Mutating a minibinder against a bacterial cytidyltransferase-like domain-containing protein

Target sequence: MEFSGLSPKNVLMEKWGSAHGRFQPLHNEHLEYLLEAKKRCHYLWIGITQFNIKNLSESPEDRHRELPFNNPFSYFERVEMITNALVNENIPLSDFGLFPFPIETPRLLHDFLPTSIPIFTTICEEWNRHKISMLTSMGYKVVVLWERLEKSIEGKNIRLSIAHGNNDWENTVPTTTKYLVEKYNIQARLQNLNGPNVMDNKF

Starting binder, 71 residues: MKYKVIVVEYDPELEDRSDVRDKALAEGEKYLRDKGLGDLKPVLIIFRYPSEGENGKRRLTVRIYFTRKKS

Modelled complex:
């Protein structure tokens, strides 16, 4: 007798599912998240948030996330980054698509993702719960994939490490992300965004 | 990374995801004690498969992952 209820084959597979994130940059925990979300659906729609980095809107919960230093990659550079990472994990191009997801401007969301498509998400901080509450109030079915109890890779620490020129970030991102950090010279880009106005070292 | 598969039974009218998380955590910590794995701790709880339980209860298959404690 086979206990198929514990195998991936017996998990209810959505035709379409969705995931989303800022991905500035895509790091290893983001990749784990996308791969787990892909296991739950035949086709994964991947929403890129804060996609318009020249016209970022203010949100009480997202005010620091909208700073130019926190958004060094363009929308398309993130499309390339996510695509490269998933292809490198043997996910075919026919199994996922990327789209803008304006979570920072919630009134627009229904134009970009219908409520018939479930949203896969994760929890490691309180703001994740706040996001879940907002999405649920807008009629989305939100499915929490996991709760991480401690220690999370943070995009902020990766961006700071790149800007300072140390190598600590390299083990926290996929090799496909590392390639694009180098290709687009993100170190120089971050230093320019963080020039005399921010990294003044006023100790 | 070492993990344990746990099936958590809960009452959907009285209990939410946090209650299920806490039950899974308790089971995971018991597993570590029973196996003499005191150098490990839970780090990640993956919510996998819902199923029907008995008497109005529900079940959720959960994976709990462990990592070494920092010394």
């Amino acid at each position: 007798m086979e206990f198929s209820g514990l195998s991936p084959k017996n998990v209810l597979m959505e035709k379409w599912g969705s995931a989303h994130g800022r991905f500035q940059p895509l790091h290893n925990e983001h990749l784990e998240y996308l791969l787990e979300a892909k296991k739950r659906c035949h086709y994964l729609w991947i929403g890129i948030t804060q996609f318009n980095i020249k016209n970022l809107s203010e949100s009480p919960e997202d005010r620091h996330r909208e700073l130019p230093f926190n958004n060094p990659f363009s929308y398309f550079e993130r499309v390339e980054m996510i695509t490269n990472a998933l292809v490198n994990e043997n996910i075919p191009l026919s199994d996922f698509g990327l789209f803008p997801f304006p979570i920072e401007t919630p009134r627009l969301l229904h134009d970009f993702l219908p409520t018939s498509i479930p949203i896969f998400t994760t929890i490691c901080e309180e703001w994740n719960r706040h996001k879940i509450s907002m999405l649920t109030s807008m009629g989305y079915k939100v499915v929490v994939l996991w709760e991480r109890l401690e220690k999370s890779i943070e995009g902020k620490n990766i961006r700071l490490s790149i800007a300072h020129g140390n190598n600590d970030w390299e083990n926290t991102v996929p090799t496909t992300t590392k390639y694009l950090v180098e290709k687009y010279n993100i170190q120089a880009r971050l230093q320019n965004l963080n020039g005399p106005n921010v990294m003044d070292n006023k100790f | 990374m070492k993990y344990k598969v746990i099936v958590v039974e809960y009452d959907p009218e009285l209990e939410d995801r946090s209650d299920v998380r806490d039950k899974a955590l308790a089971e995971g910590e018991k597993y570590l004690r029973d196996k003499g794995l005191g150098d490990l701790k839970p780090v990640l709880i993956i919510f996998r498969y819902p199923s029907e339980g008995e008497n109005g209860k529900r079940r959720l298959t959960v994976r709990i992952y462990f990592t070494r404690k920092k010394s």

The site centered on a target strand, V144 to R148, and the loop after it. The binder's second strand ran alongside, with V43, I45 and F47 making backbone hydrogen bonds to target L149, E147 and L145. Target helices brought E36, R40 and R129 close, and the binder's first helix reached the site through R17 and R21. All structures and outcomes here were computed rather than measured, so experiments might disagree.

Trial 1 was Y49H, at the far end of the binder's second strand, where the tyrosine packed against target V11. The variant ranked about level with the parent sequence and was not kept. The pose shifted, but histidine still touched V11, suggesting that a smaller ring could serve for this contact.

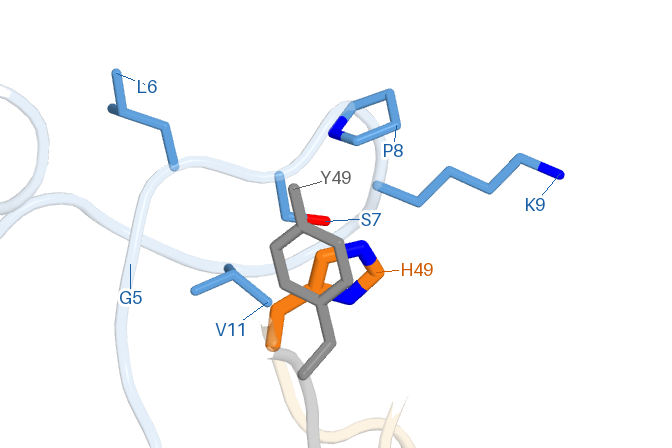
Y49H near target G5, P8 and V11, with the old side chain gray, the new one orange and target residues blue. Throughout, dashed lines are the polar contacts of just the one model drawn; the description keeps to bonds found in a majority of the models.

Trial 2 combined L44I and F47Y. L44 lay against target W146 and R148, while F47 packed on target V144, W146 and E147 and hydrogen-bonded through its backbone to L145 and R40. The pair was computed to be highly unfavorable, and no reliable pose emerged. Isoleucine branches closer to the backbone and tyrosine adds a hydroxyl. Either might have fitted poorly here, but their effects could not be separated.

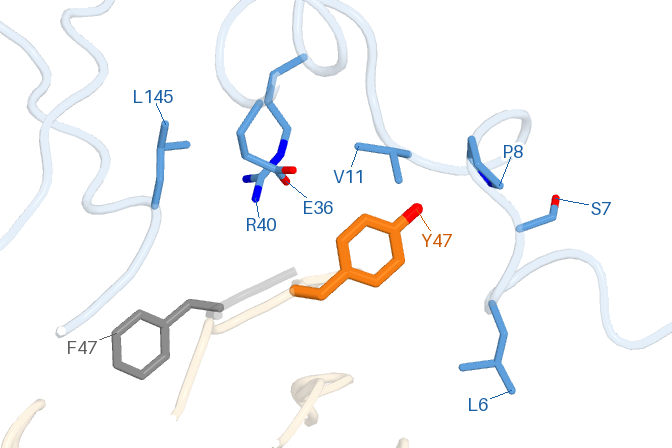
F47Y laid onto the earlier design's pose, near target V11, E36, R40 and L145.

Trial 3 made R21F and K41L. Binder R21 formed a salt bridge with target E147, though it also sat near the like-charged R129, and binder K41 paired with target E150. The result was a large predicted loss. The binder could not be placed with confidence, plausibly because hydrophobic side chains had replaced the partners of both glutamates.

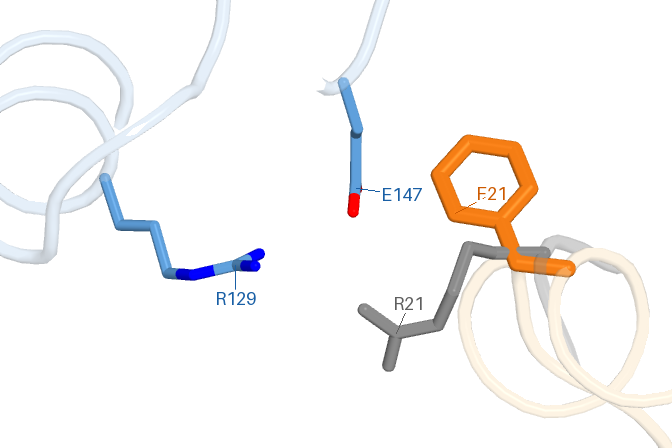
R21F laid onto the earlier design's pose, beside target R129 and E147.

Trial 4 tested I45D, in the middle of the paired strand, where the isoleucine met target E147 through backbone hydrogen bonding. It ranked far worse and gave no trustworthy pose. Aspartate is a poor strand former and would bring negative charge near E147, so it may have undermined the pairing.

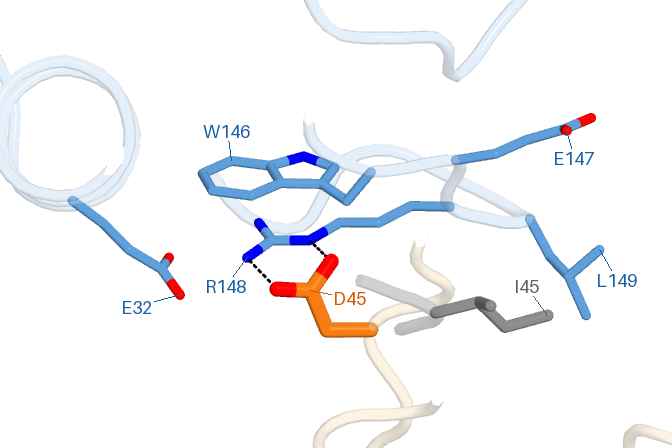
I45D with target E32 and W146 through L149.

Trial 5 was R17F. This binder helix arginine packed against target V144 and lay close to the positive R129. The mutation was computed to be unfavorable, and the pose became uncertain. Removing a like-charge contact was evidently not enough, and without a dependable structure the cause stayed unclear.

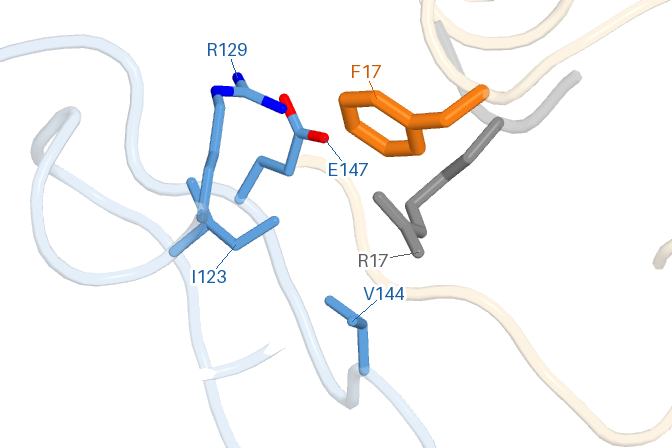
R17F laid onto the earlier design's pose, among target I123, R129, V144 and E147.

Trial 6 brought together R17M, I45F and Y49N, at positions that touched target V144, the E147 backbone and V11, respectively. This variant ranked far below the parent sequence, with no settled placement. A bulky ring at 45 might have disturbed the strand, but any of the three mutations could have been responsible.

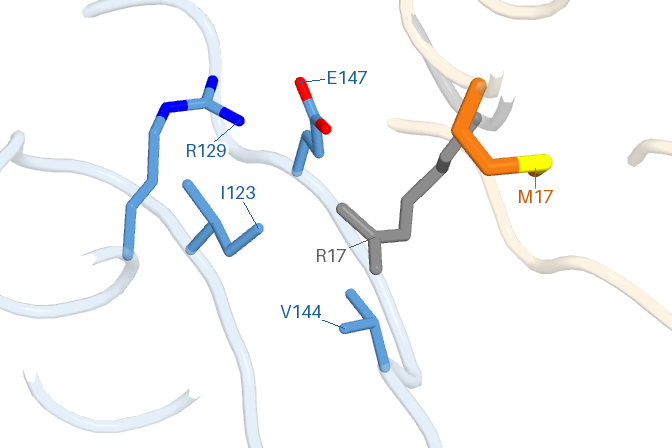
R17M laid onto the earlier design's pose, with target I123, R129, V144 and E147.

Trial 7 paired R17V with R21A, replacing both helix arginines near target R129, one resting on V144 and the other bridging to E147. A predicted loss followed. The binder took a different pose, with V17 against target F51, Y75 and F76 and A21 making no lasting contact. The long side chains had perhaps helped hold the helix at the original site.

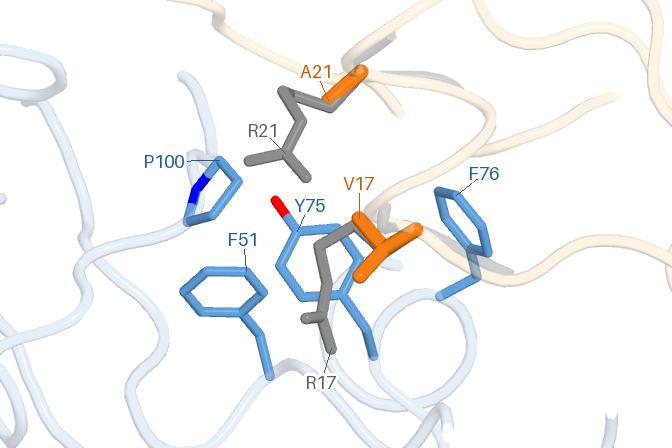
R17V and R21A near target F51, Y75, F76 and P100, with the old binder laid onto the new pose.

Trial 8 introduced R17K, L25Y and Y49D. In the parent sequence, R17 touched target V144, L25 only grazed target L149, and Y49 rested on target V11. The combination was computed to be strongly unfavorable and yielded no credible pose. Aspartate would be a poor partner for a valine, and tyrosine might have crowded position 25, though no mutation was isolated. The starting design remained the parent sequence.

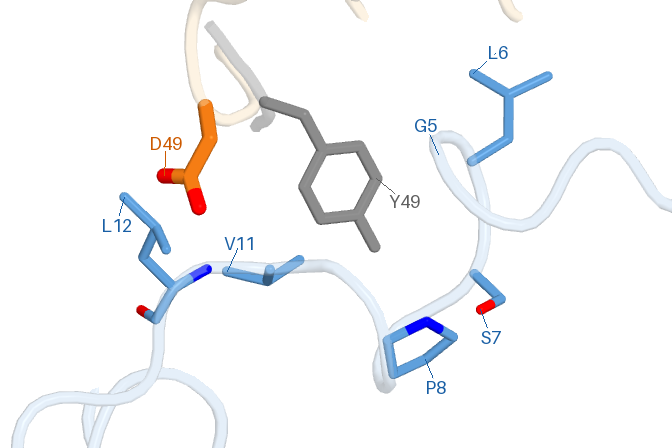
Y49D laid onto the earlier design's pose, near target G5 through P8, V11 and L12.

Trial 9 made L44M and T67K. L44 packed on target W146 and R148, whereas T67, on the binder's third strand, had no persistent target contact. The variant ranked better and became the parent sequence. M44 kept the same partners, K67 formed a salt bridge with target E150, and the pose shifted, taking binder Y49 off V11. The flexible methionine, the added charge pair or both could have accounted for the gain.

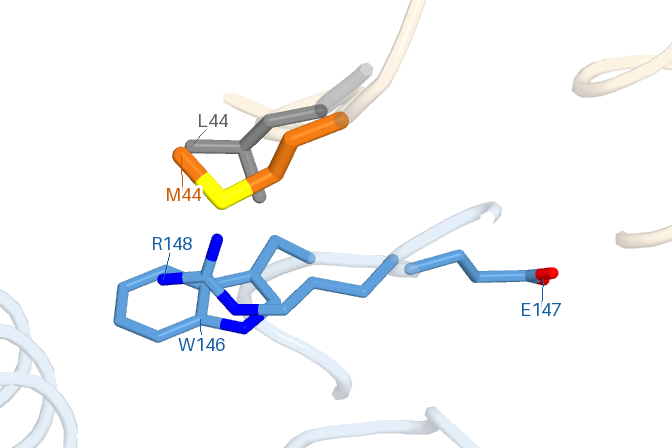
L44M against target W146, E147 and R148.

Trial 10 tried V43I and M44Y. V43 paired with the backbone of target L149 and packed on E150, and M44 lay on target W146 and R148. The result was a predicted loss, and the mutations were dropped. I43 and Y44 kept those contacts, and Y44 even added a hydrogen bond to target E32. The contacts therefore did not explain the outcome, although the extra bulk may have been awkward.

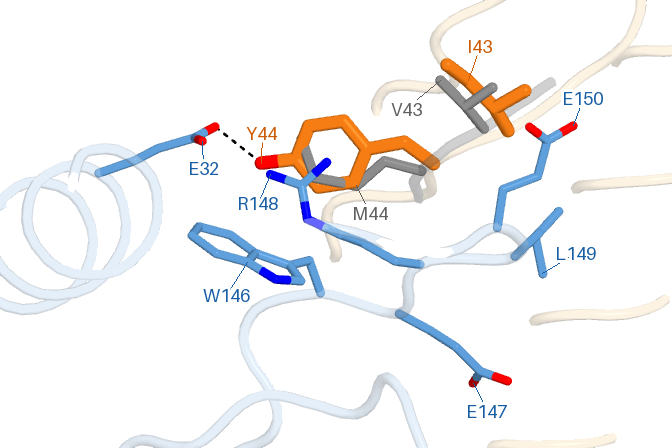
M44Y and V43I with target E32 and W146 through E150.

Trial 11 was I45V, at the residue whose backbone paired with target E147. Computed to be favorable, it was carried forward. The backbone bond persisted, and binder R17 gained a salt bridge to E147. Valine, unlike aspartate, retains the hydrophobic, beta-branched character that suits a strand, and its smaller size may have let the helix settle nearer the glutamate.

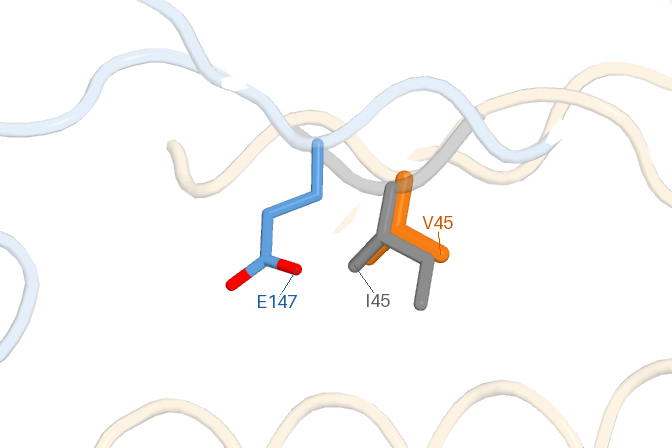
I45V beside target E147.

Trial 12 combined S18M and F47I. S18, in the binder helix, made no regular contact with the target, while F47 covered target V144, W146 and E147 and bonded through its backbone to L145 and R40. The pair ranked far worse, and the binder's position became unreliable. A branched side chain may have fitted badly in the ring's place, but a contribution from M18 could not be excluded.

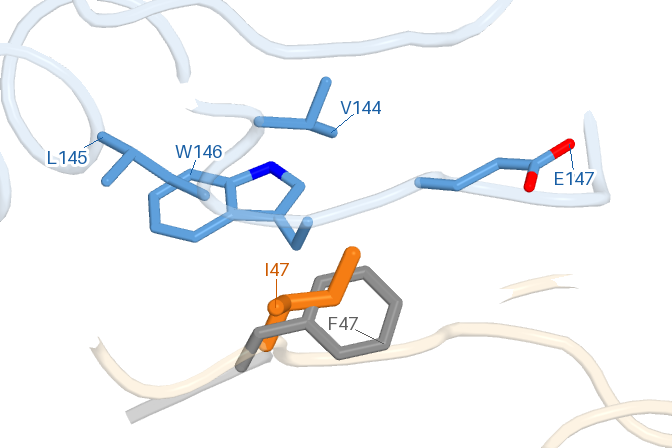
F47I alongside target V144 through E147.

Trial 13 tested I46K, where the isoleucine packed against target W146. This was a predicted gain and gave the next parent sequence. K46 still lay on W146 and added a salt bridge to target E32. Lysine probably suited the spot because its hydrocarbon stem could cover the tryptophan while its charged tip reached an acidic helix.

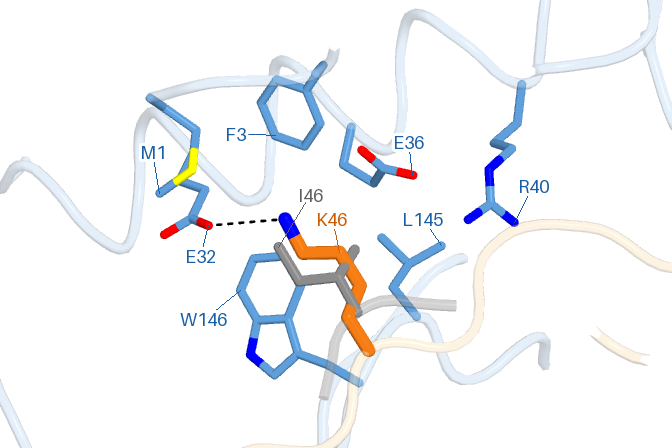
I46K near target E32, E36, R40 and W146.

Trial 14 made R17W, F47A and I64V. R17 packed on target V144 and bridged to E147, F47 covered target V144, W146 and E147, and I64, in the third strand, had no stable target contact. The variant ranked better, and all three mutations were kept. W17 packed on target M1, F3, V144 and E147 and hydrogen-bonded to E147. A47 gave up the side-chain packing but retained the backbone bonds to L145 and R40, and V64 stayed out of contact. Elsewhere, binder R21 gained packing on E147, binder R58 formed a salt bridge with target E2, and binder P42 left target L149.

Shrinking residue 47 may have made room for tryptophan to take over the surface around V144. That would fit the poor showing of R17F while F47 was still present, as would tryptophan's ability to donate a hydrogen bond. None of the three mutations was tested alone.

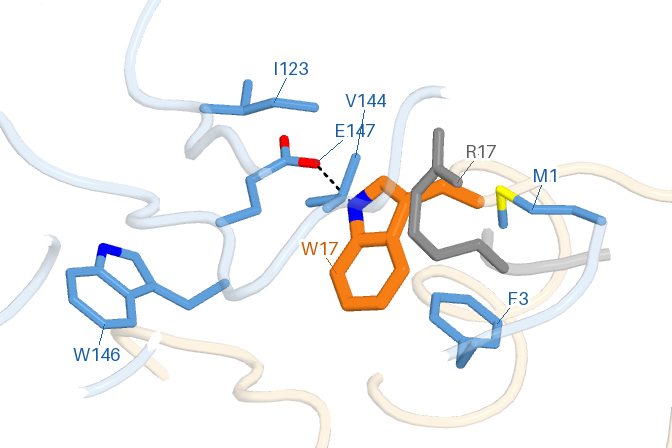
R17W among target M1, F3, I123, V144, W146 and E147.

Trial 15 was E29R, at a binder helix position with no sustained target contact. The ranking was essentially unchanged, and the parent sequence stayed. R29 also made no steady contact, which probably explained why reversing the charge mattered little, although binder Y49 picked up packing on target G5.

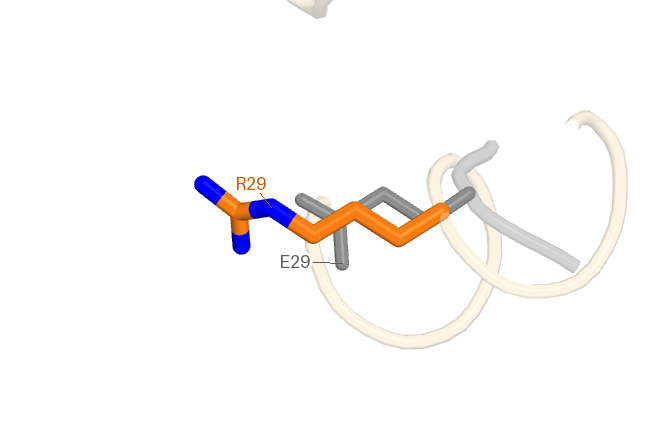
E29R, with no target residue close enough to be drawn.

The best design overall came from trial 14 and carried R17W, L44M, I45V, I46K, F47A, I64V and T67K. It ranked far better than the start, with a confidently predicted interface.

Final sequence: MKYKVIVVEYDPELEDWSDVRDKALAEGEKYLRDKGLGDLKPVMVKARYPSEGENGKRRLTVRVYFKRKKS

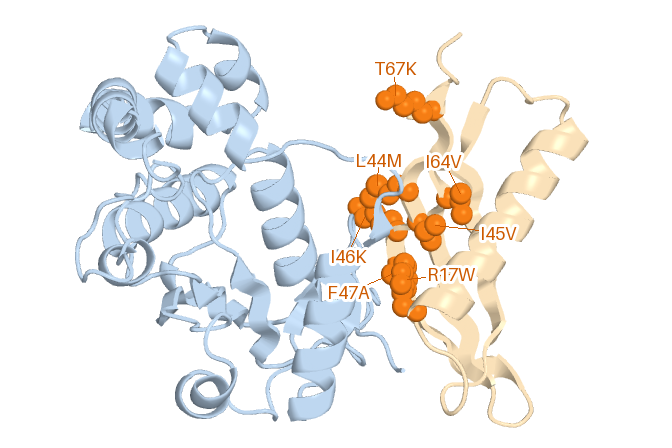
The final complex, with the target pale blue, the binder pale orange and side chains that differ from the start as orange spheres.

In this model, binder K46 paired with target E36 rather than E32, and the bridge from K67 to E150 was no longer evident. Binder Y10, P12, P50 and L60 engaged the target's N-terminal segment, mainly around M1 and F3.

Overall, the predictions favored a binder strand paired through positions 43, 45 and 47 with target L149, E147 and L145. They favored a small beta-branched residue at 45, and long flexible side chains over target W146: methionine at 44, adopted alongside K67, and lysine at 46. Tryptophan at 17, accompanied by alanine at 47 and valine at 64, covered target M1, F3 and V144. Positive binder residues met the target's glutamates, with R21 at E147, K41 at E150, K46 and R48 at E36, and R58 at E2. The predictions argued against aspartate at 45, phenylalanine at 17 with F47 still in place, enlarging 43 and 44 together, shortening both helix arginines, and replacing both R21 and K41 with hydrophobic residues.